# An antibody Fv against a Bacillus YolD-like protein

## The starting interface

The starting design was an antibody Fv of 223 residues, set against a YolD-like family protein from Bacillus, or possibly one domain of it. All structures and outcomes here were predicted by computer, and binding was never measured.

Target: MKFILPEHNEALRQLHLAKKIERLVLSPEQLEEFEYTIATAMSEDLALNFDLFDNRFVREITGKVGYVDHLRKEFKVKDDRGDTNFIRFADILNVKTP

Starting design: VH: QVQLKQSDAELVKPGASVKISCKASGYPSHTYPTHWVKQKPEQGLDWIGYIDPENGEIKYNEKFKDKVTLTADKSSSTASMHLNSLTSEDSAVYFCKRDLVFSLYWGQGTTLTVSS VL: DILMTQSHKFMSTSVGDRVSITCKASQDVGKEIAWYQQKPGRSPKVLIYSGFIRSTGVPDRFTGSGSGTDFTLTISNVQSEDLTDYFCQQSYHYPQTFGVGTKLELK

Predicted starting complex, target first:
Amino acid sequence: MKFILPEHNEALRQLHLAKKIERLVLSPEQLEEFEYTIATAMSEDLALNFDLFDNRFVREITGKVGYVDHLRKEFKVKDDRGDTNFIRFADILNVKTP
Amino acid sequence: QVQLKQSDAELVKPGASVKISCKASGYPSHTYPTHWVKQKPEQGLDWIGYIDPENGEIKYNEKFKDKVTLTADKSSSTASMHLNSLTSEDSAVYFCKRDLVFSLYWGQGTTLTVSS
Amino acid sequence: DILMTQSHKFMSTSVGDRVSITCKASQDVGKEIAWYQQKPGRSPKVLIYSGFIRSTGVPDRFTGSGSGTDFTLTISNVQSEDLTDYFCQQSYHYPQTFGVGTKLELK
Repeated sequence: MKFILPEHNEALRQLHLAKKIERLVLSPEQLEEFEYTIATAMSEDLALNFDLFDNRFVREITGKVGYVDHLRKEFKVKDDRGDTNFIRFADILNVKTP
Repeated sequence: QVQLKQSDAELVKPGASVKISCKASGYPSHTYPTHWVKQKPEQGLDWIGYIDPENGEIKYNEKFKDKVTLTADKSSSTASMHLNSLTSEDSAVYFCKRDLVFSLYWGQGTTLTVSS
Repeated sequence: DILMTQSHKFMSTSVGDRVSITCKASQDVGKEIAWYQQKPGRSPKVLIYSGFIRSTGVPDRFTGSGSGTDFTLTISNVQSEDLTDYFCQQSYHYPQTFGVGTKLELK
């Protein structure tokens, strides 16, 4: 299939949002694991792979956390292209080591 | 799990000073700021301020700026709140809390009673 | 400072009912609101944070909704242990501020 219809894109968004919602309310162990993974990677200066909620879509960023802004509740992450990204805590759907 | 253990209840006289401590245990508890909250029964909850042990940043609610001094000792994972020039208006339960990325943790509270 | 208003200091309900507790912020706080349950003599128990994320061990009968200035904690199928105090907190602006609370009572 070479065409993606607008209604097909909406169906994909709805399926993805359902996974996101389930993930956000699921497991205290998953959230604790995310917390641990982020803290460990910052301590060891390691890159992380983030899945982020971005206005109905999931956006993926891989990079190192350079700064934690506790007032804005966001990370400053330099990705593998060298671009600076600001990741809000509330937008994080998943985090893992690459 | 992160756990926050606060020092015991205090009974003190007006004009004295007191230090309330909050010890964090569990990973990654030493990475995030400690917040302090005052609770009086009929007056609700007031946010006092926070201290970040990693960079030394401190932010006070202006309401408490002249009453409270916040300190933290990273090596012992302990944050402390020093209250000066105590009056009966300072009688309350004081909580420490931590706001992590995906979780919130509260200490058990420390009751301060200031009486003549 | 951001004023957090809970319009009802007391609400009456029955076991098995659905109840909604509201909280209104005087300014936009995005989704940065937490809901707490507090029993007498105890520390606050986190029910909901970031507006809708249920905390560890909290039953699914507790749900949070809203964004911006208007927020709701909904308790479906109220249980007897739910008849206690509930309050909201915004953490978007400093100083962080709290609602004065809503006490849920048996009708």

Residues are numbered sequentially along each chain; those not labelled heavy or light are the target's. Heavy CDR-H1 and CDR-H3 lay against a helical face around target Glu35, with heavy Val101 reaching Phe75 and Phe89, and heavy Phe102 resting on Leu31, Phe34 and Ile92. Heavy Pro33 touched the target loop at His70, while heavy Tyr50 and light Tyr94 met Leu71. Light Glu32 formed a salt bridge with Lys73, and light Ser91 a hydrogen bond.

Each mutant was made from, and compared with, the best design so far, called the template.

## The helical face and the His70 loop

The first substitution was heavy Thr31 to Val, at a residue that only grazed target His70. It was predicted to stabilize the complex and entered the template. The valine packed on Ala39, Met42 and Ser43, although the light chain lost its salt bridge and hydrogen bond to Lys73. Exchanging a hydroxyl for a methyl group probably suited this largely nonpolar patch.

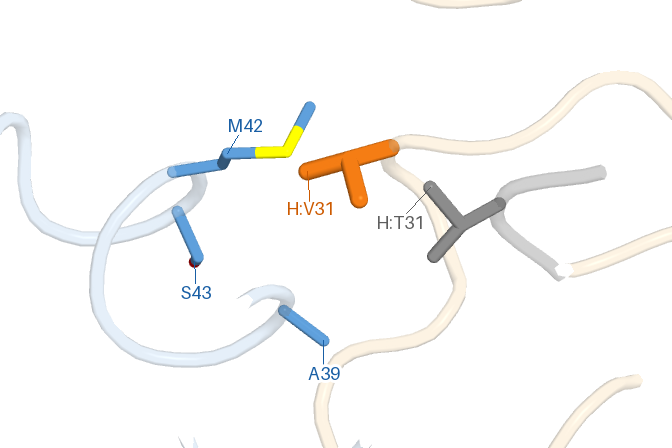
Heavy Thr31 to Val beside target Ala39, Met42 and Ser43, with the old side chain gray, the new one orange and target residues blue. Dashes in these pictures mark polar contacts in a single prediction; a bond that most other predictions lack is treated as absent in the text.

The next mutant combined heavy Pro33 to Ala, heavy Ser103 to Gly and light Tyr94 to Leu. The old residues had packed on His70, hydrogen-bonded to Glu35 and packed on Leu71, respectively. It underperformed in silico. The alanine and leucine kept their partners, but the glycine scarcely reached Glu35. Those lost hydrogen bonds may have mattered, though no substitution was isolated.

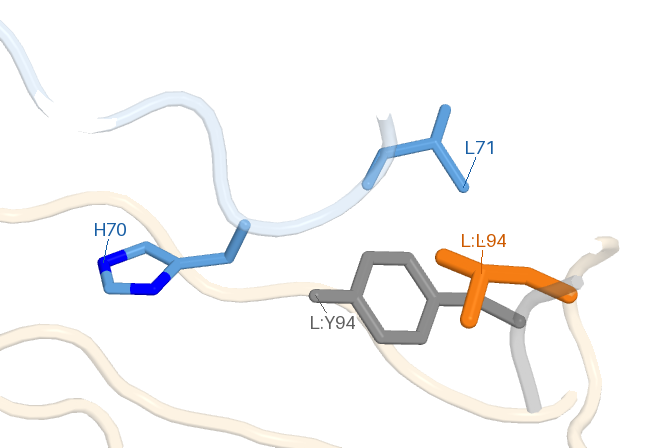
Light Tyr94 to Leu, with target His70 and Leu71.

Heavy Ser103 to Phe, again replacing that partner of Glu35, was paired with light Tyr92 to Asn, at the fringe of Leu71. This mutant came out ahead in the prediction and became the template. The phenylalanine packed on target Leu31, Glu32 and Glu35, heavy Val101 gained Ile38, and the asparagine stayed marginal. A broad ring covering the helix plausibly offered more than a small hydroxyl, although the two changes were tested together.

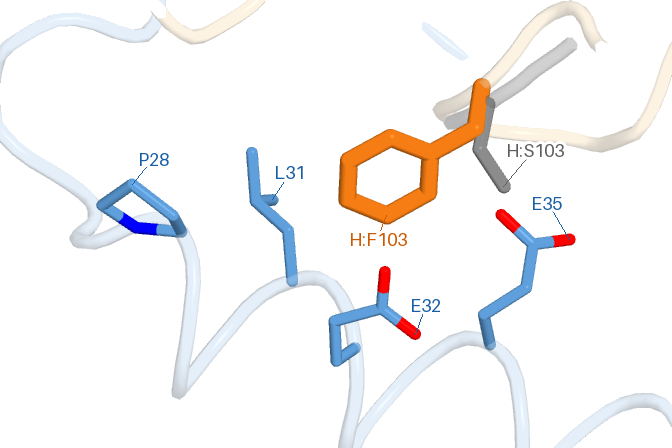
Heavy Ser103 to Phe, with target Pro28, Leu31, Glu32 and Glu35.

Heavy Phe102 to Tyr altered the ring that lay on Leu31, Phe34, Glu35 and Ile92. The substitution was predicted to be damaging. Tyrosine kept the backbone hydrogen bond to Glu35 but no longer packed on it or on Ile92, and heavy Val101 lost Ile38. This hydrophobic pocket apparently had little room for a hydroxyl.

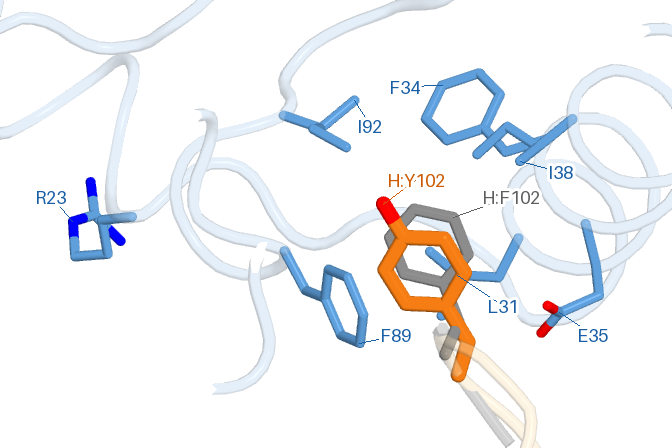
Heavy Phe102 to Tyr among target Leu31, Phe34, Glu35, Ile38, Phe89 and Ile92.

Heavy Pro33 to Thr, heavy Leu100 to Gly and light Tyr94 to Leu replaced residues packed on His70, Glu35 and Leu71, in that order. Together they were expected to hurt. The threonine and leucine preserved their contacts, whereas the glycine only brushed Glu35 and Phe89. Removing a side chain there may have cost packing and loosened CDR-H3.

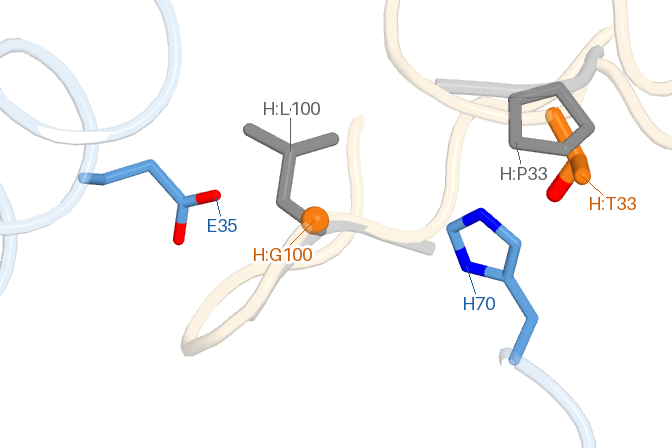
Heavy Leu100 to Gly and heavy Pro33 to Thr, with target Glu35 and His70.

Another mutant carried heavy Pro33 to Phe over His70, light Asn92 to Asp at the edge of Leu71, and light Tyr94 to Trp on Leu71 itself. It fell far behind in the prediction. Both new rings retained their partners, and the aspartate made no lasting contact. Crowding or the added charge was possible, but the contacts did not explain so large a decline.

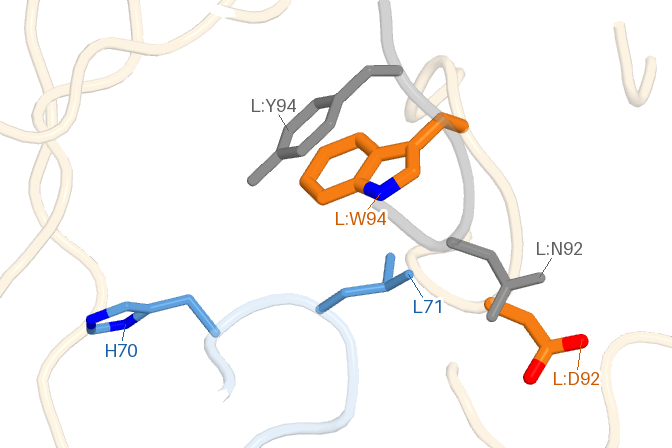
Light Tyr94 to Trp and light Asn92 to Asp, near target His70 and Leu71.

## The Val65 to Val68 strand and its neighbours

Heavy Glu54 to Phe, heavy Val101 to Ile and light Glu32 to Tyr were introduced together. Heavy Glu54 had no stable partner, and light Glu32 now barely reached Leu71 and Lys73. Heavy Val101 packed on Glu35, Ile38, Phe75 and Phe89, with a backbone hydrogen bond to Glu35. The mutant outperformed the template in silico and replaced it. The phenylalanine covered Met42, Val65, Gly66 and Val68, the isoleucine kept the valine's partners, and the tyrosine packed on Lys73. Heavy Tyr32 also gained Ala39 and Met42, and heavy Asn55 gained Tyr67. Burying the nonpolar patch between helix and strand was a likely contribution, though the credit could not be divided.

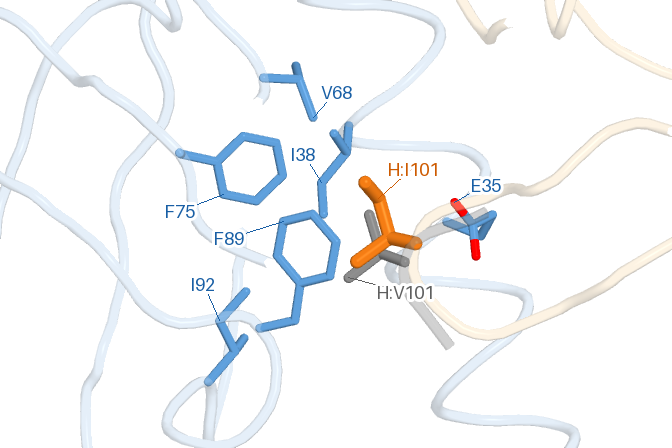
Heavy Val101 to Ile among target Glu35, Ile38, Val68, Phe75, Phe89 and Ile92.

Heavy Pro33 to Ile changed the His70 contact alone. It was predicted to be tolerated, with no gain, so the template was kept. Isoleucine also packed on His70, suggesting that the proline ring was not essential.

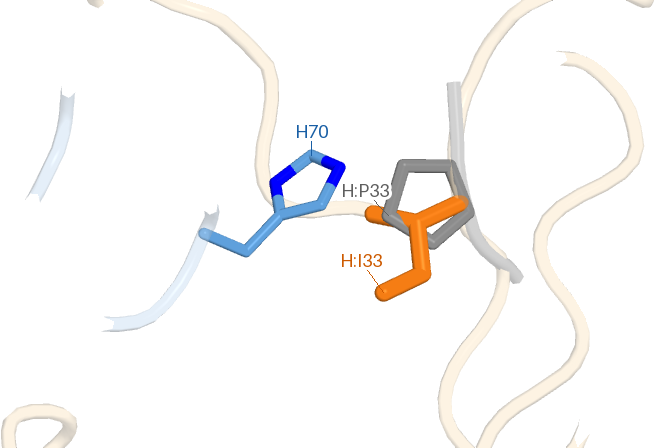
Heavy Pro33 to Ile beside target His70.

Heavy Phe54 to Gln replaced the ring on the Met42 patch, while heavy Glu57 to Ile removed a residue that packed on and hydrogen-bonded to Tyr67. The pair was predicted to destabilize the complex. Glutamine merely grazed Met42, isoleucine found no steady partner, and heavy Asn55 lost its hold on Tyr67 and Val68. Weaker coverage of the strand was the likely cause.

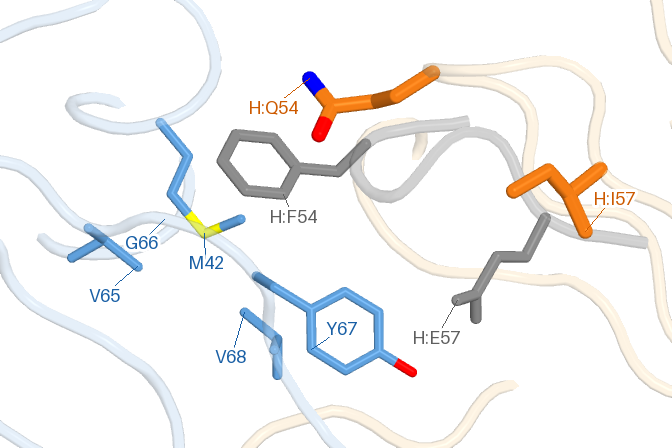
Heavy Phe54 to Gln and heavy Glu57 to Ile, with target Met42 and Val65 to Val68.

Light Asn92 to Tyr restored the original residue where asparagine hardly touched Leu71. The prediction was essentially unchanged, and the template retained asparagine. Tyrosine packed on Arg72, apparently to little benefit. This indifference suggested that heavy Phe103 had supplied the earlier shared gain, although the template had since changed.

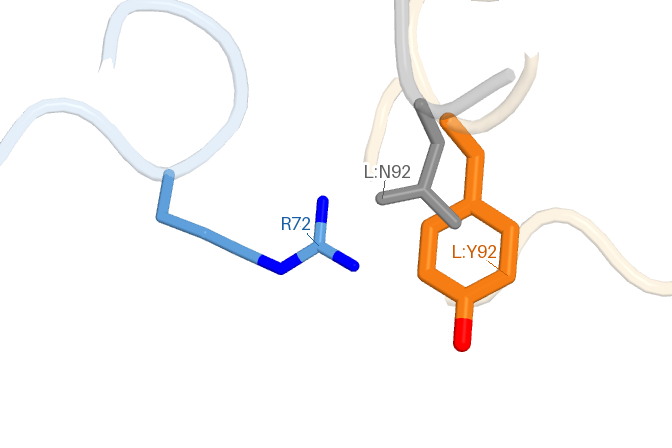
Light Asn92 to Tyr beside target Arg72, with the old binder laid onto the new pose.

Heavy His30 to Leu and heavy Phe54 to Ala replaced, respectively, a hydrogen-bond partner of Ser43 and the ring over Met42 and the strand. The mutant came out behind in the prediction. Neither new residue held a contact, and heavy Asn55 lost its bond to the Val68 backbone. The result again fitted a need for nonpolar bulk at heavy position 54, though losing the histidine may have contributed.

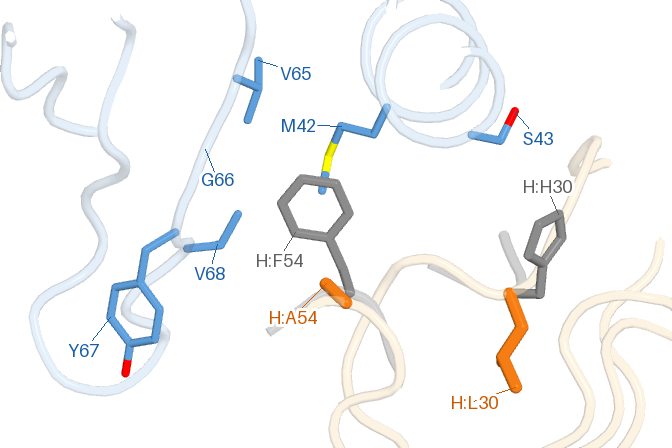
Heavy Phe54 to Ala and heavy His30 to Leu, with target Met42, Ser43 and Val65 to Val68.

Heavy Asn55 to Gln lengthened an amide that packed on Tyr67 and hydrogen-bonded to the Val68 backbone. It was predicted to be neutral and was not retained. Glutamine kept both contacts and added packing on Val68, but heavy Phe54 lost Val65 and Gly66, perhaps cancelling any benefit.

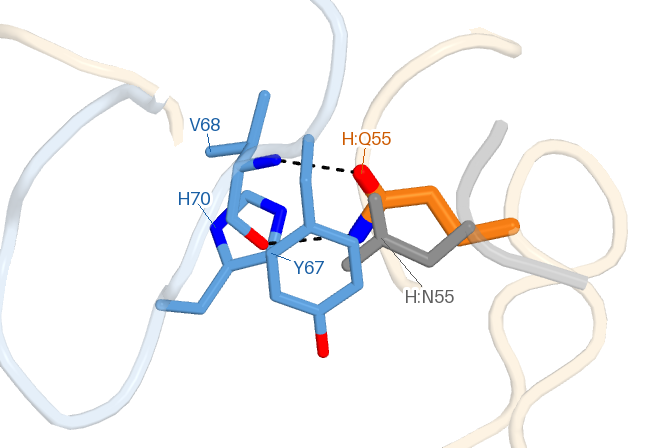
Heavy Asn55 to Gln, with target Tyr67, Val68 and His70.

Heavy Pro33 to Ile and heavy Glu57 to Ile, at the His70 and Tyr67 contacts, were joined by light Ser91 to Leu, which had been only loosely near Leu71 and Lys73. This combination underperformed in silico. Both isoleucines packed on the former partners, but the hydrogen bond to Tyr67 disappeared, while the leucine made a backbone hydrogen bond to Lys73. Since heavy Ile33 had been tolerated alone, the other substitutions were the likelier causes.

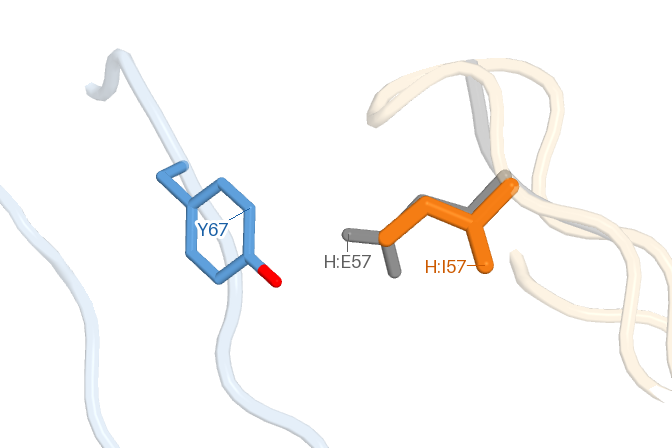
Heavy Glu57 to Ile beside target Tyr67.

Heavy Asn55 to Gln, on Tyr67 and Val68, was then combined with heavy Leu104 to Glu and light Lys31 to Ile, both at positions without steady target contact. The mutant performed about as well as the template in silico and was set aside. Glutamine behaved as before, and the other new residues stayed clear of the target, probably explaining their apparent lack of effect.

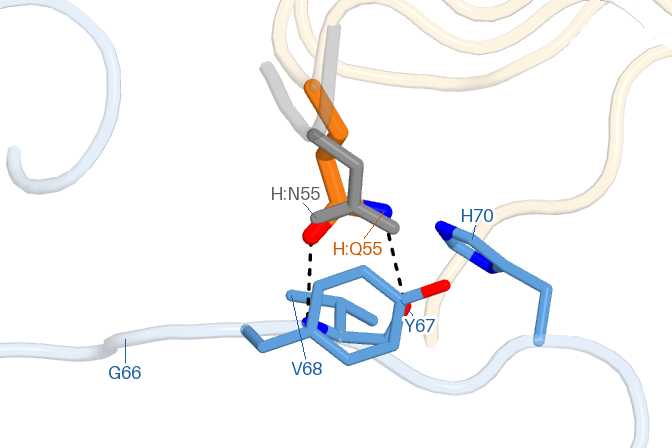
Heavy Asn55 to Gln, with target Gly66, Tyr67, Val68 and His70.

## CDR-H3 and the rim of the site

Heavy Glu57 to Thr altered the partner of Tyr67, and heavy Ile101 to Tyr enlarged the residue on Glu35, Ile38, Phe75 and Phe89. The pair was expected neither to help nor to hurt, and the template stood. Threonine lost Tyr67, while tyrosine kept the isoleucine's contacts and extended to Met42 and Val68. The pocket seemed to accommodate a ring, whose extra packing may have offset the loss.

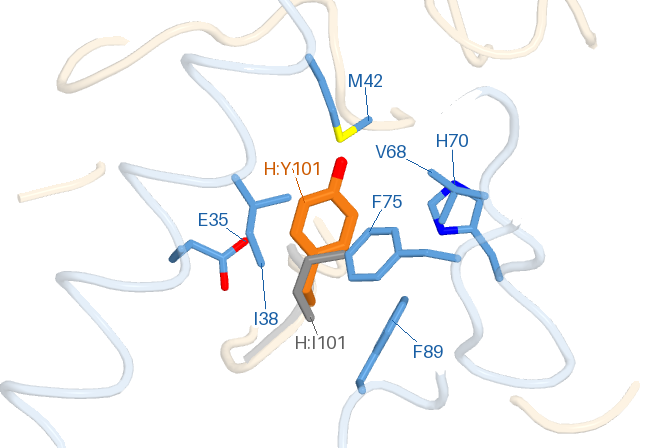
Heavy Ile101 to Tyr among target Glu35, Ile38, Met42, Val68, Phe75 and Phe89.

Heavy Asn55 to Gly, light Tyr32 to Leu and light Ser91 to Glu replaced a partner of Tyr67 and Val68, a ring on Lys73, and a marginal neighbour of Leu71 and Lys73. The mutant came out level in the prediction and was not adopted. Glycine made no steady contact, the light-chain residues only skimmed the loop, and heavy Glu57 lost Tyr67. These rim contacts therefore appeared dispensable.

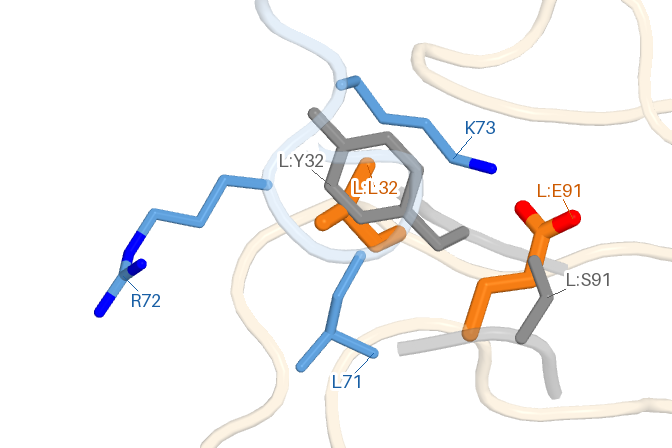
Light Tyr32 to Leu and light Ser91 to Glu, with target Leu71, Arg72 and Lys73.

Heavy Leu100 to Ile reshaped a side chain packed on Glu35. It was predicted to destabilize the complex. Isoleucine still packed there, but heavy Tyr32 exchanged its hydrogen bond to Glu35 for one to that residue's backbone, heavy Tyr27 gained a bond to Glu35, and heavy Pro28 lost Thr40. With the earlier glycine mutant, this suggested that leucine's particular shape helped seat the surrounding loops.

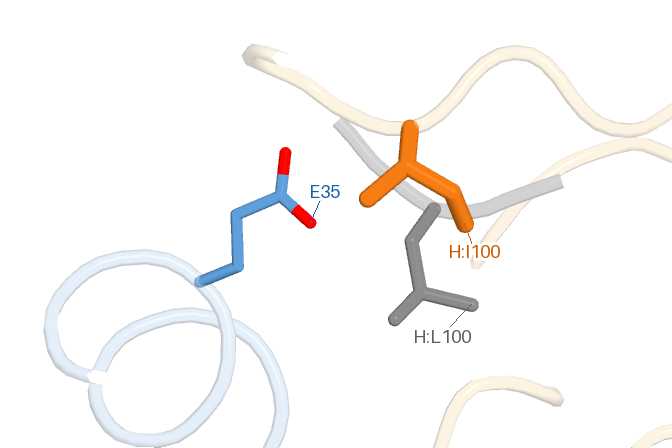
Heavy Leu100 to Ile beside target Glu35.

## What the target favored

The best design carried heavy Val31, Phe54, Ile101 and Phe103, together with light Tyr32 and Asn92. It far outperformed the starting design in silico, and its interface was predicted with confidence.

Final design: VH: QVQLKQSDAELVKPGASVKISCKASGYPSHVYPTHWVKQKPEQGLDWIGYIDPFNGEIKYNEKFKDKVTLTADKSSSTASMHLNSLTSEDSAVYFCKRDLIFFLYWGQGTTLTVSS VL: DILMTQSHKFMSTSVGDRVSITCKASQDVGKYIAWYQQKPGRSPKVLIYSGFIRSTGVPDRFTGSGSGTDFTLTISNVQSEDLTDYFCQQSNHYPQTFGVGTKLELK

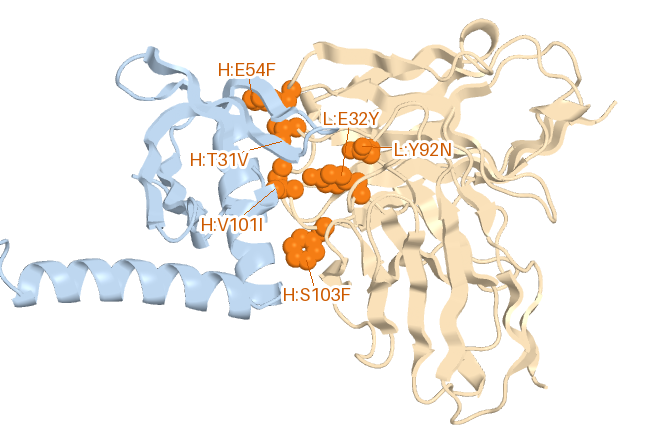
The final complex, with the target pale blue, the binder pale orange and side chains that differ from the start as orange spheres.

The predictions favored nonpolar coverage of the helical face, organized around hydrogen bonds to target Glu35 from heavy Tyr32 and the CDR-H3 backbone. In that loop, they favored leucine at heavy 100, a hydrophobic side chain at heavy 101 against Ile38, Phe75 and Phe89, and phenylalanine at heavy 102 and 103 around Leu31. Valine suited heavy 31 against Ala39 and Met42, and an aromatic ring at heavy 54 appeared to link Met42 with the strand. Heavy 55 and 57 and light 32 and 92 were more permissive.

The predictions argued most directly against a hydroxyl on the ring at heavy 102 and against isoleucine at heavy 100. Evidence from combined substitutions also discouraged glycine at heavy 100 or 103, small or polar residues at heavy 54, isoleucine at heavy 57, and replacing light Tyr94. The largest predicted loss came from placing bulkier rings at heavy 33 and light 94 together with aspartate at light 92.